# Fitting a nanobody to a DUF2442 protein

Our target was a DUF2442 domain-containing protein from a Chloroflexota bacterium, and our binder was a nanobody.

Target sequence: MGGALKRSVASSKRTALILKPRGSASLRAKGAALALSVRCDDKRIYVAFDDGREVSKPLLPFLREASARERRNCRITDYKTAIYWPDLDEQVGVDWILDVPEDDVLELAGFKTMIFKRS

Starting nanobody: DVQLVESGGGVVQPGGSLRLSCVASGYTYRIAYLGWYRQAPGKEREKVAHIFNPSNIKYADSAKGRFTISRDESKNTVYLQMNSLRPEDTAAYYCRAALKYSDNDYWGQGTLVTVSS

All structures and binding outcomes here were computed, and none was measured. Numbering runs sequentially along each chain, without an antibody numbering scheme.

The target's site combined an oily patch at P61 and F62, the acids E65, E70 and E90, and a stretch of accessible backbone from D87 to G93. The nanobody laid A32, Y33, F52 and A98 against target F62, and surrounded target E65 with Y33, Y37, K47 and R96. Its CDR2 and CDR3 loops hydrogen-bonded to the backbone stretch.

## 1. R30S, A32H and D103W

R30S, A32H and D103W together gave a far poorer predicted binder, with no reliable pose. In CDR1, R30 had formed a salt bridge with target E90, while A32 nestled against target F62 and E90. Serine gave up the charge, and histidine may have crowded its neighbours. In CDR3, bulky tryptophan replaced an aspartate that only grazed the target. Any of these could have mattered.

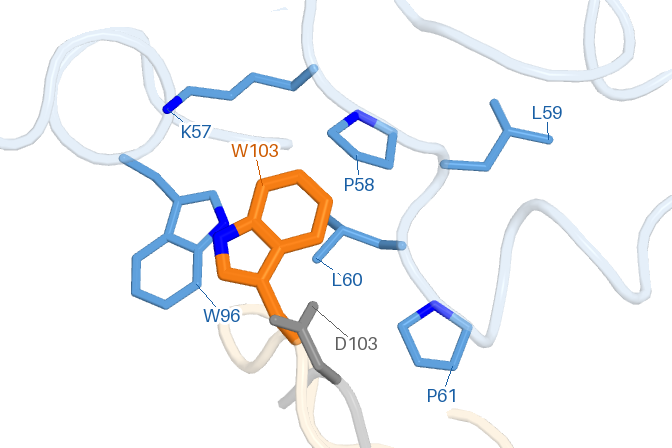
D103W is shown near target L60, P61 and W96, with the old side chain gray, the new one orange and target residues blue. These views use one predicted model apiece and draw its polar contacts as dashes; the text counts only contacts that most of the models share.

## 2. A32L and A98P

With A32L and A98P, we again had a much poorer predicted binder than the start, and no trustworthy pose. Both alanines had touched target F62. Leucine may have needed more room than position 32 offered, while proline removed a backbone NH and could have distorted CDR3.

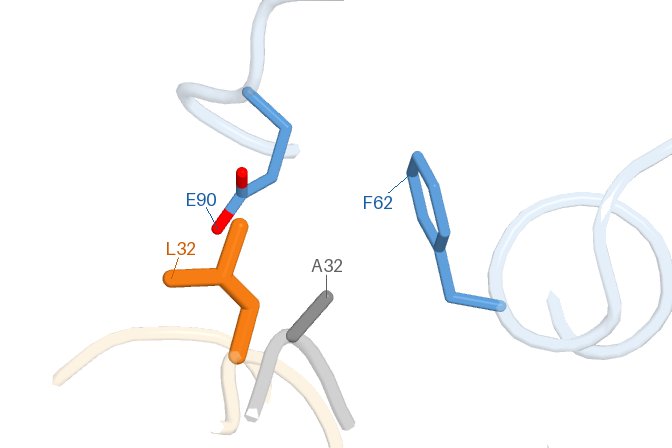
A32L is laid onto the earlier pose beside target F62 and E90.

## 3. Y29K and Y101V

Pairing Y29K with Y101V made a far poorer predicted binder, which could not be placed with confidence. Y29, in CDR1, had no consistent target contact. Y101, in CDR3, had rested on target V92 and W96 and hydrogen-bonded to the backbone of target G93. Valine offers neither that reach nor a hydroxyl, making it the likelier cause.

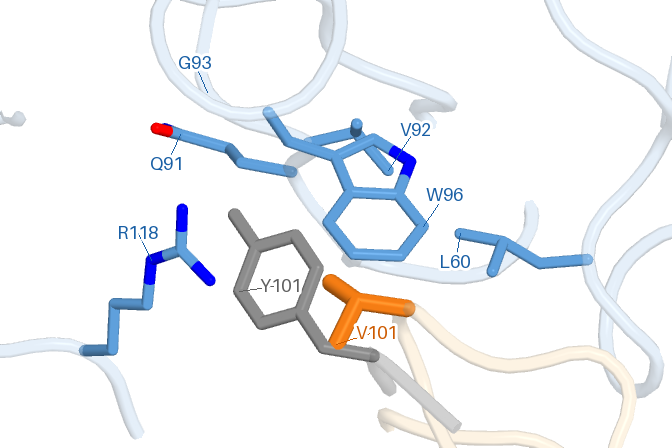
Y101V is overlaid on the earlier pose near target V92, G93 and W96.

## 4. A32S, Y33F and L99D

The design carrying A32S, Y33F and L99D was a much poorer predicted binder. S32 kept target F62 but let go of E90. F33 still touched target E65, without the tyrosine's hydrogen bond or its contact with F62. D99, like the leucine before it, only brushed target F62, but brought negative charge toward an acidic site.

Elsewhere, binder K100 gained a salt bridge to target E90, while Y37 lost its hydrogen bond to target E65. The losses apparently outweighed the gain.

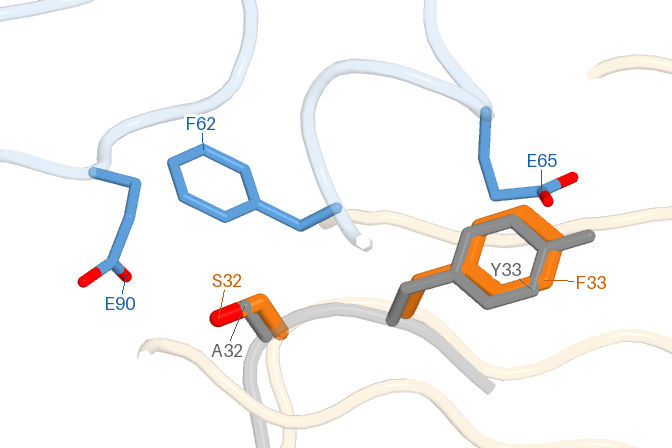
A32S and Y33F are shown with target F62, E65 and E90.

## 5. A32V, Y33F and N53T

A32V, Y33F and N53T produced a far poorer predicted binder with no dependable pose. Valine added branching beside target F62, and phenylalanine removed a hydroxyl near target E65. In CDR2, the shorter threonine may have missed the backbone of target L88, to which N53 had hydrogen-bonded. These effects could not be separated.

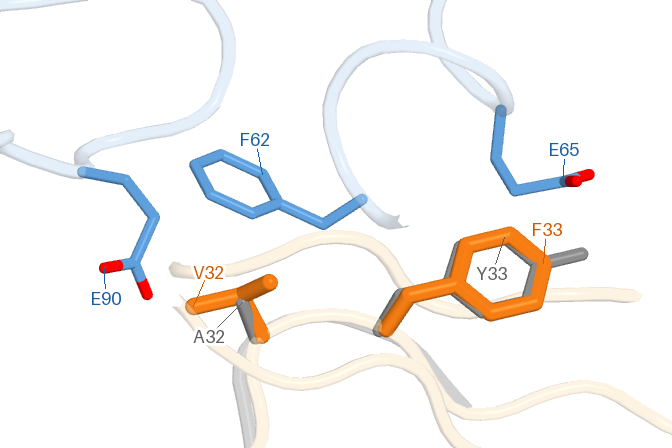
Y33F and A32V are placed on the earlier pose beside target F62, E65 and E90.

## 6. R30T and K100Y

Combining R30T and K100Y left a much poorer predicted binder, its placement uncertain. R30 had paired with target E90, and K100, in CDR3, had lain along target Q91 and hydrogen-bonded to its backbone. Removing both positive charges plausibly weakened attraction to this acidic region, and a stiff ring may have fitted less readily than lysine.

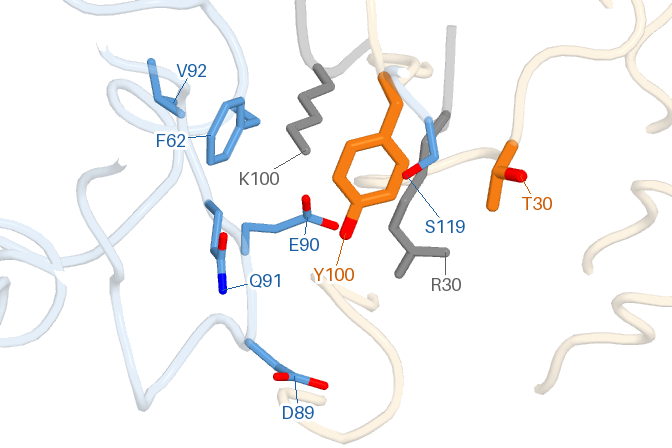
K100Y and R30T are laid onto the earlier pose near target E90, Q91 and V92.

## 7. R30N, Y33N and A98M

A far poorer predicted binder followed from R30N, Y33N and A98M, and no clear pose emerged. The asparagines removed the charge facing target E90 and the ring against target F62 and E65. Methionine was chemically reasonable beside target P61 and F62, but its own effect was hidden among the other edits.

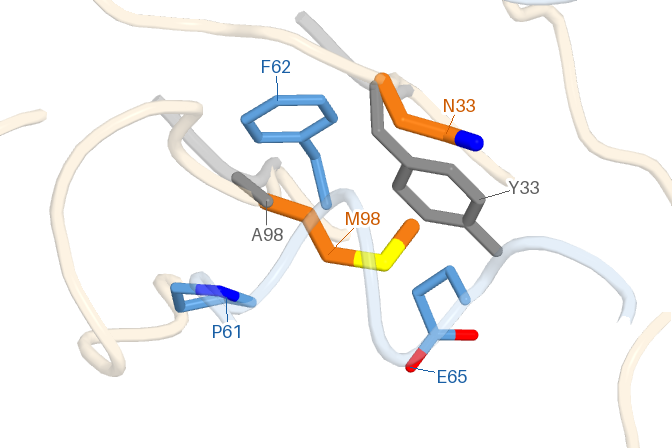
A98M and Y33N are overlaid on the earlier pose with target P61, F62 and E65.

## 8. R30P, D103R and D105W

R30P, D103R and D105W also yielded a much poorer predicted binder without a reliable pose. Proline removed the means of pairing with target E90 and constrained CDR1. The CDR3 aspartates had only skimmed the area around target P61, so their larger replacements may have crowded it or reshaped the loop. The start remained the running best.

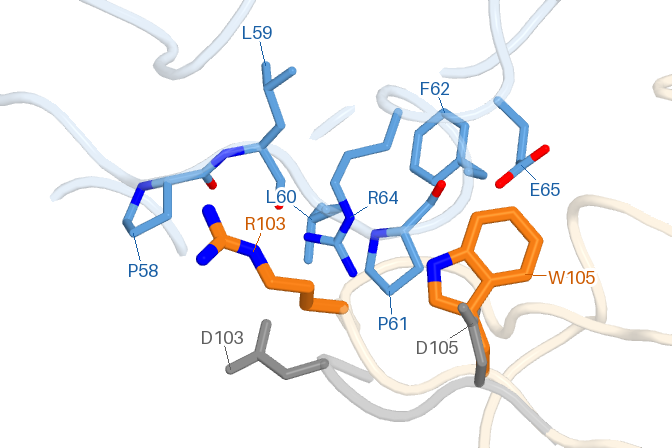
D103R and D105W are placed on the earlier pose near target L60, P61 and R64.

## 9. A98L and N104V

A98L with N104V gave a better predicted binder. L98 met target P61 and F62 as alanine had, probably covering these nonpolar rings more fully. N104 had grazed target P61, and V104 made no lasting contact, so leucine seemed the likelier contributor.

The pose also moved. Binder R30 traded its salt bridge with target E90 for one with E102, which binder Y101 now touched too, and binder Y33 left target F62. Both edits were carried forward in the new running best.

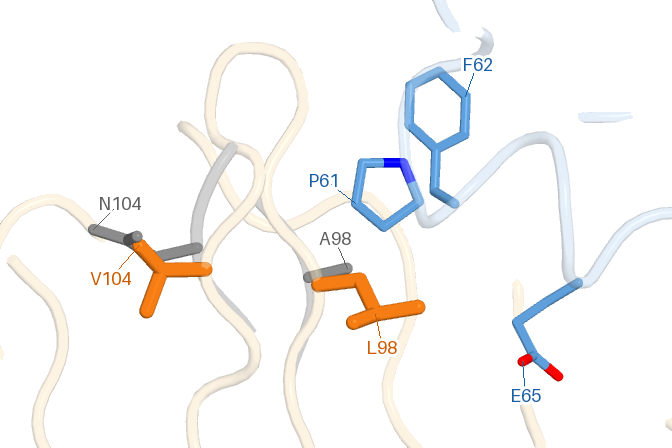
A98L and N104V are shown near target P61, F62 and E65, with the old binder laid onto the new pose.

## 10. Y29F and Y33W

Against that running best, Y29F and Y33W made a far poorer predicted binder. Y29 had come to rest on target K117, a contact F29 did not keep. W33 still touched target E65, though without the hydrogen bond. The larger ring may have nudged the nanobody aside, since the pose shifted and both R30 and Y101 lost target E102.

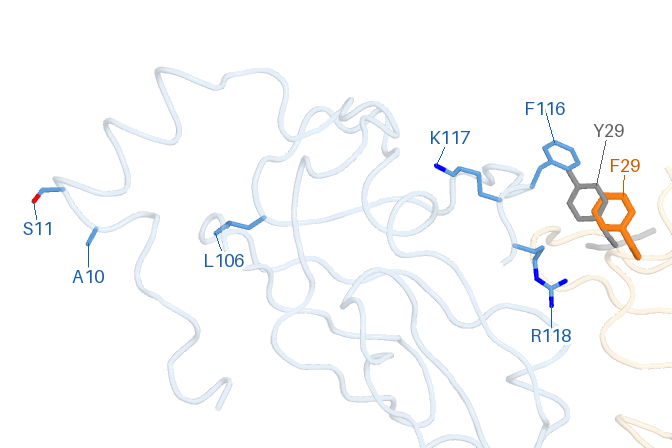
Y29F is shown near target F116, K117 and R118.

## 11. Y27L, Y33E and Y101R

With Y27L, Y33E and Y101R, the nanobody was a much poorer predicted binder and had no convincing pose. Y27, in CDR1, had made no regular contact. Glutamate at 33 would bring like charge toward target E65, and arginine at 101 removed the ring lying on target V92 and W96. Either mismatch could explain the result.

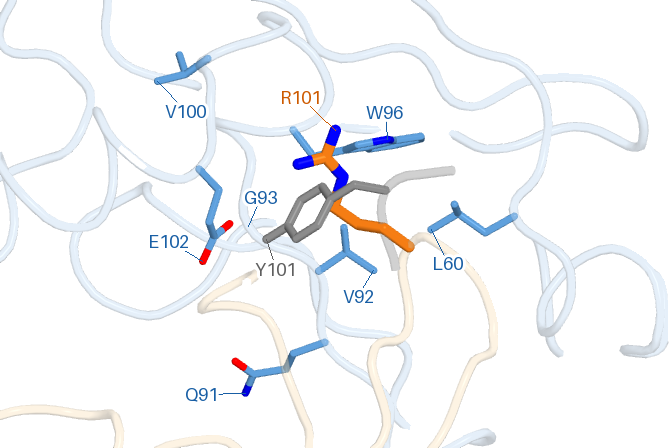
Y101R is shown with target V92, G93, W96 and E102.

## 12. R30D, R96D and Y101F

R30D, R96D and Y101F resulted in a far poorer predicted binder, again with no secure placement. R30 had formed a salt bridge with target E102, and R96, in CDR3, with target E65. Aspartates would turn both attractions into repulsions. Phenylalanine kept the ring at 101 but lacked a hydroxyl for the backbone of target G93.

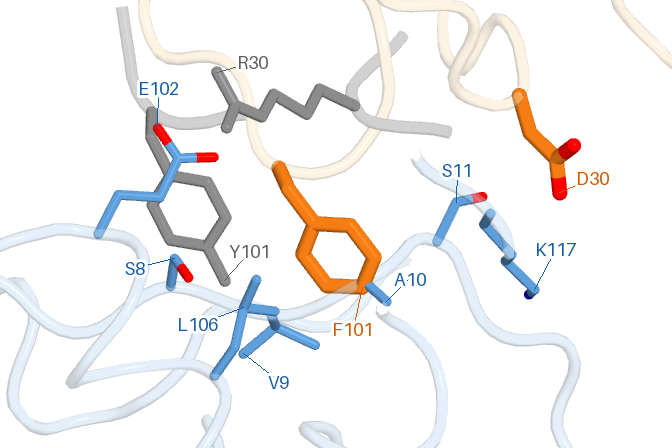
Y101F and R30D are overlaid on the earlier pose near target E102, L106 and K117.

## 13. A32S, L98Y and K100H

A32S, L98Y and K100H gave a much poorer predicted binder. S32 gained a hydrogen bond to target E90, and Y98 gained one to target E65 but left F62. H100 kept the backbone bond to target Q91, while losing V92 and replacing the salt bridge to E90 with a hydrogen bond.

As the pose shifted, binder R30 lost target E102 and binder Y101 lost target V92. The new hydrogen bonds apparently could not repay the lost packing and charge pairing.

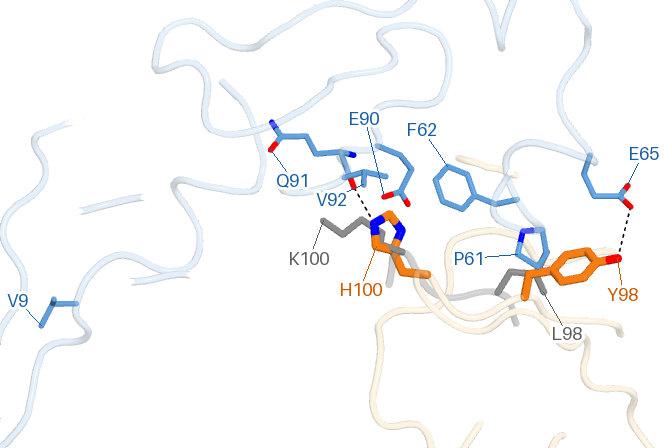
K100H and L98Y are shown among target P61, F62, E65, E90 and Q91.

## 14. Y27Q, R30H and L98I

A better predicted binder came from Y27Q, R30H and L98I. Q27, like the tyrosine, had no consistent target contact. H30 gave up the salt bridge to target E102 and settled against F116, where ring could meet ring. I98 stayed on target P61 and F62, perhaps fitting more snugly with its different branching.

The pose moved, costing binder Y33 its hydrogen bond to target E65 and binder Y101 its contact with target E102. Improved packing may have compensated, though no single edit could be credited. All three were kept in the new running best.

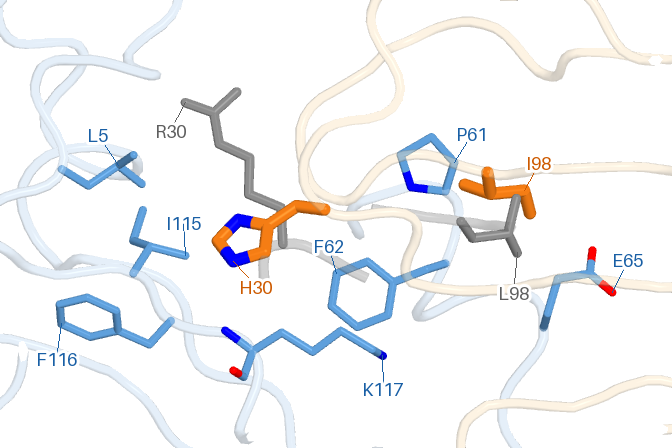
L98I and R30H are shown with target P61, F62 and F116.

## 15. N53P and N56D

Adding N53P and N56D made a far poorer predicted binder that lacked a reliable pose. In CDR2, N53 had hydrogen-bonded to the backbone of target L88, and N56 to target E70 and the backbone of D87. Neither replacement has a side-chain donor, and aspartate would face acidic neighbours, so this anchor was probably undone.

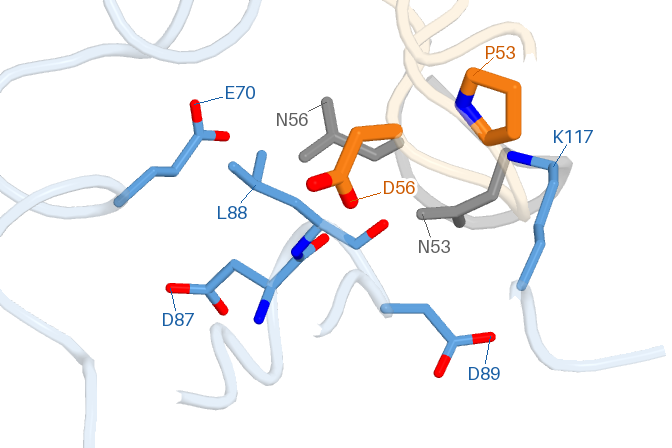
N56D and N53P are laid onto the earlier pose near target E70, D87 and L88.

## 16. Y33F and F52M

Y33F and F52M gave a predicted binder about level with the running best, which stayed in place. F33 touched target E65 just as Y33 had, and by now there was no hydrogen bond to lose. M52, in CDR2, gave up target E65 but retained F62, A66 and L88, suggesting that hydrophobic coverage mattered more there than an aromatic ring.

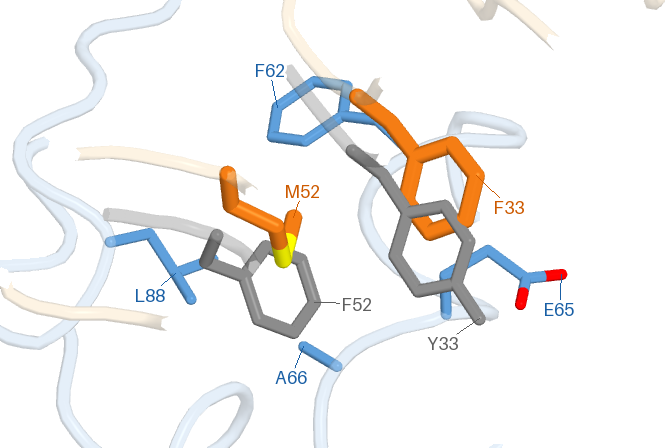
F52M and Y33F are shown beside target F62, E65, A66 and L88.

## 17. H30R, N53T and I98A

H30R, N53T and I98A led to a poorer predicted binder. R30 exchanged target F116 for the salt bridge to E102. T53 only brushed target D87 to D89, losing the backbone bond to L88, and A98 kept target P61 but not F62. In the shifted pose, binder Y33, K100 and Y101 gained packing on target F62, E90 and E102 respectively, which seemingly did not offset those losses.

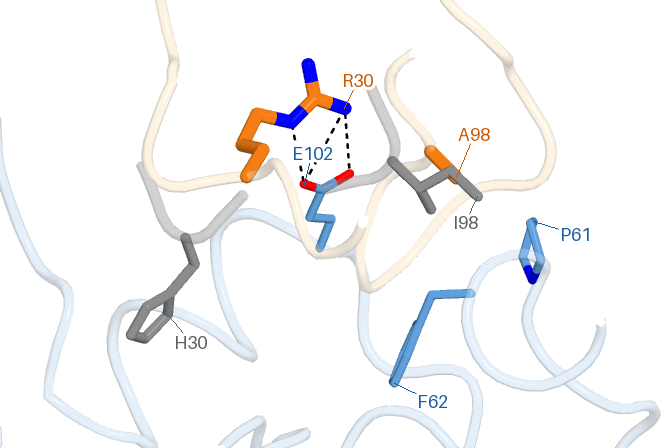
I98A and H30R are shown near target P61, F62 and E102, with the old binder laid onto the new pose.

## 18. H30I and Y101V

H30I with Y101V was a far poorer predicted binder, with no trustworthy pose. Isoleucine replaced the ring against target F116, while valine removed the ring on target V92 and W96 and the hydroxyl available to G93. Y101V had also accompanied a large drop in design 3, which cast suspicion on it without clearing H30I.

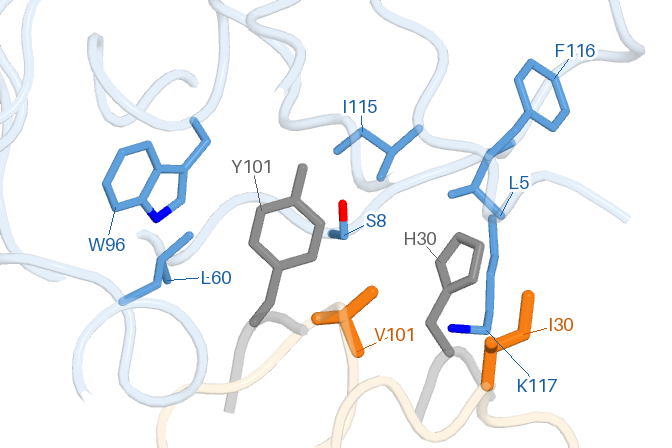
Y101V and H30I are overlaid on the earlier pose near target W96 and F116.

## What this target wants

Design 14 was the best overall, a better predicted binder than the start, with a confidently modelled interface. It carried Y27Q, R30H, A98I and N104V.

Final nanobody: DVQLVESGGGVVQPGGSLRLSCVASGQTYHIAYLGWYRQAPGKEREKVAHIFNPSNIKYADSAKGRFTISRDESKNTVYLQMNSLRPEDTAAYYCRAILKYSDVDYWGQGTLVTVSS

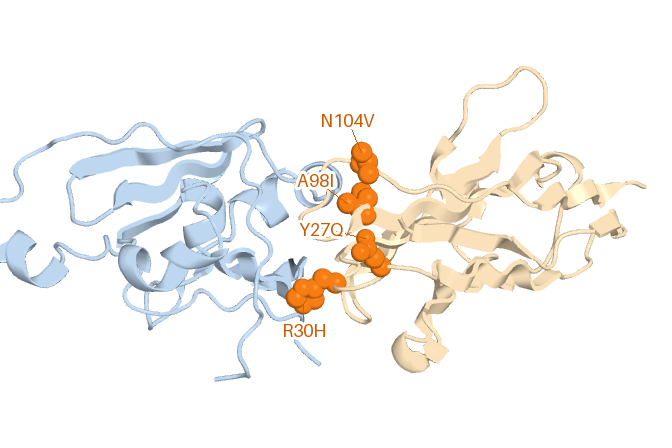
The final complex is shown with the target pale blue, the binder pale orange and side chains differing from the start as orange spheres.

The predictions favored hydrophobic cover for target P61 and F62, with isoleucine or leucine at binder position 98 and phenylalanine or methionine at 52. Alongside, they favored alanine at 32 and tyrosine at 33, where phenylalanine was tolerated once the hydrogen bond had gone. Histidine at 30 suited target F116.

Around that core, they favored keeping binder K47 and R96 positive against target E65, and N53, N56 and K100 as hydrogen-bond donors to the target backbone. Binder Y101 supplied both packing on target V92 and W96 and a bond to G93, and every design replacing it lost its pose.

Because edits came in groups, these preferences remain inferences. The predictions argued against larger side chains at 32, prolines in the contacting loops, new acids facing this acidic site, and hydrogen bonds gained at the expense of packing on target F62.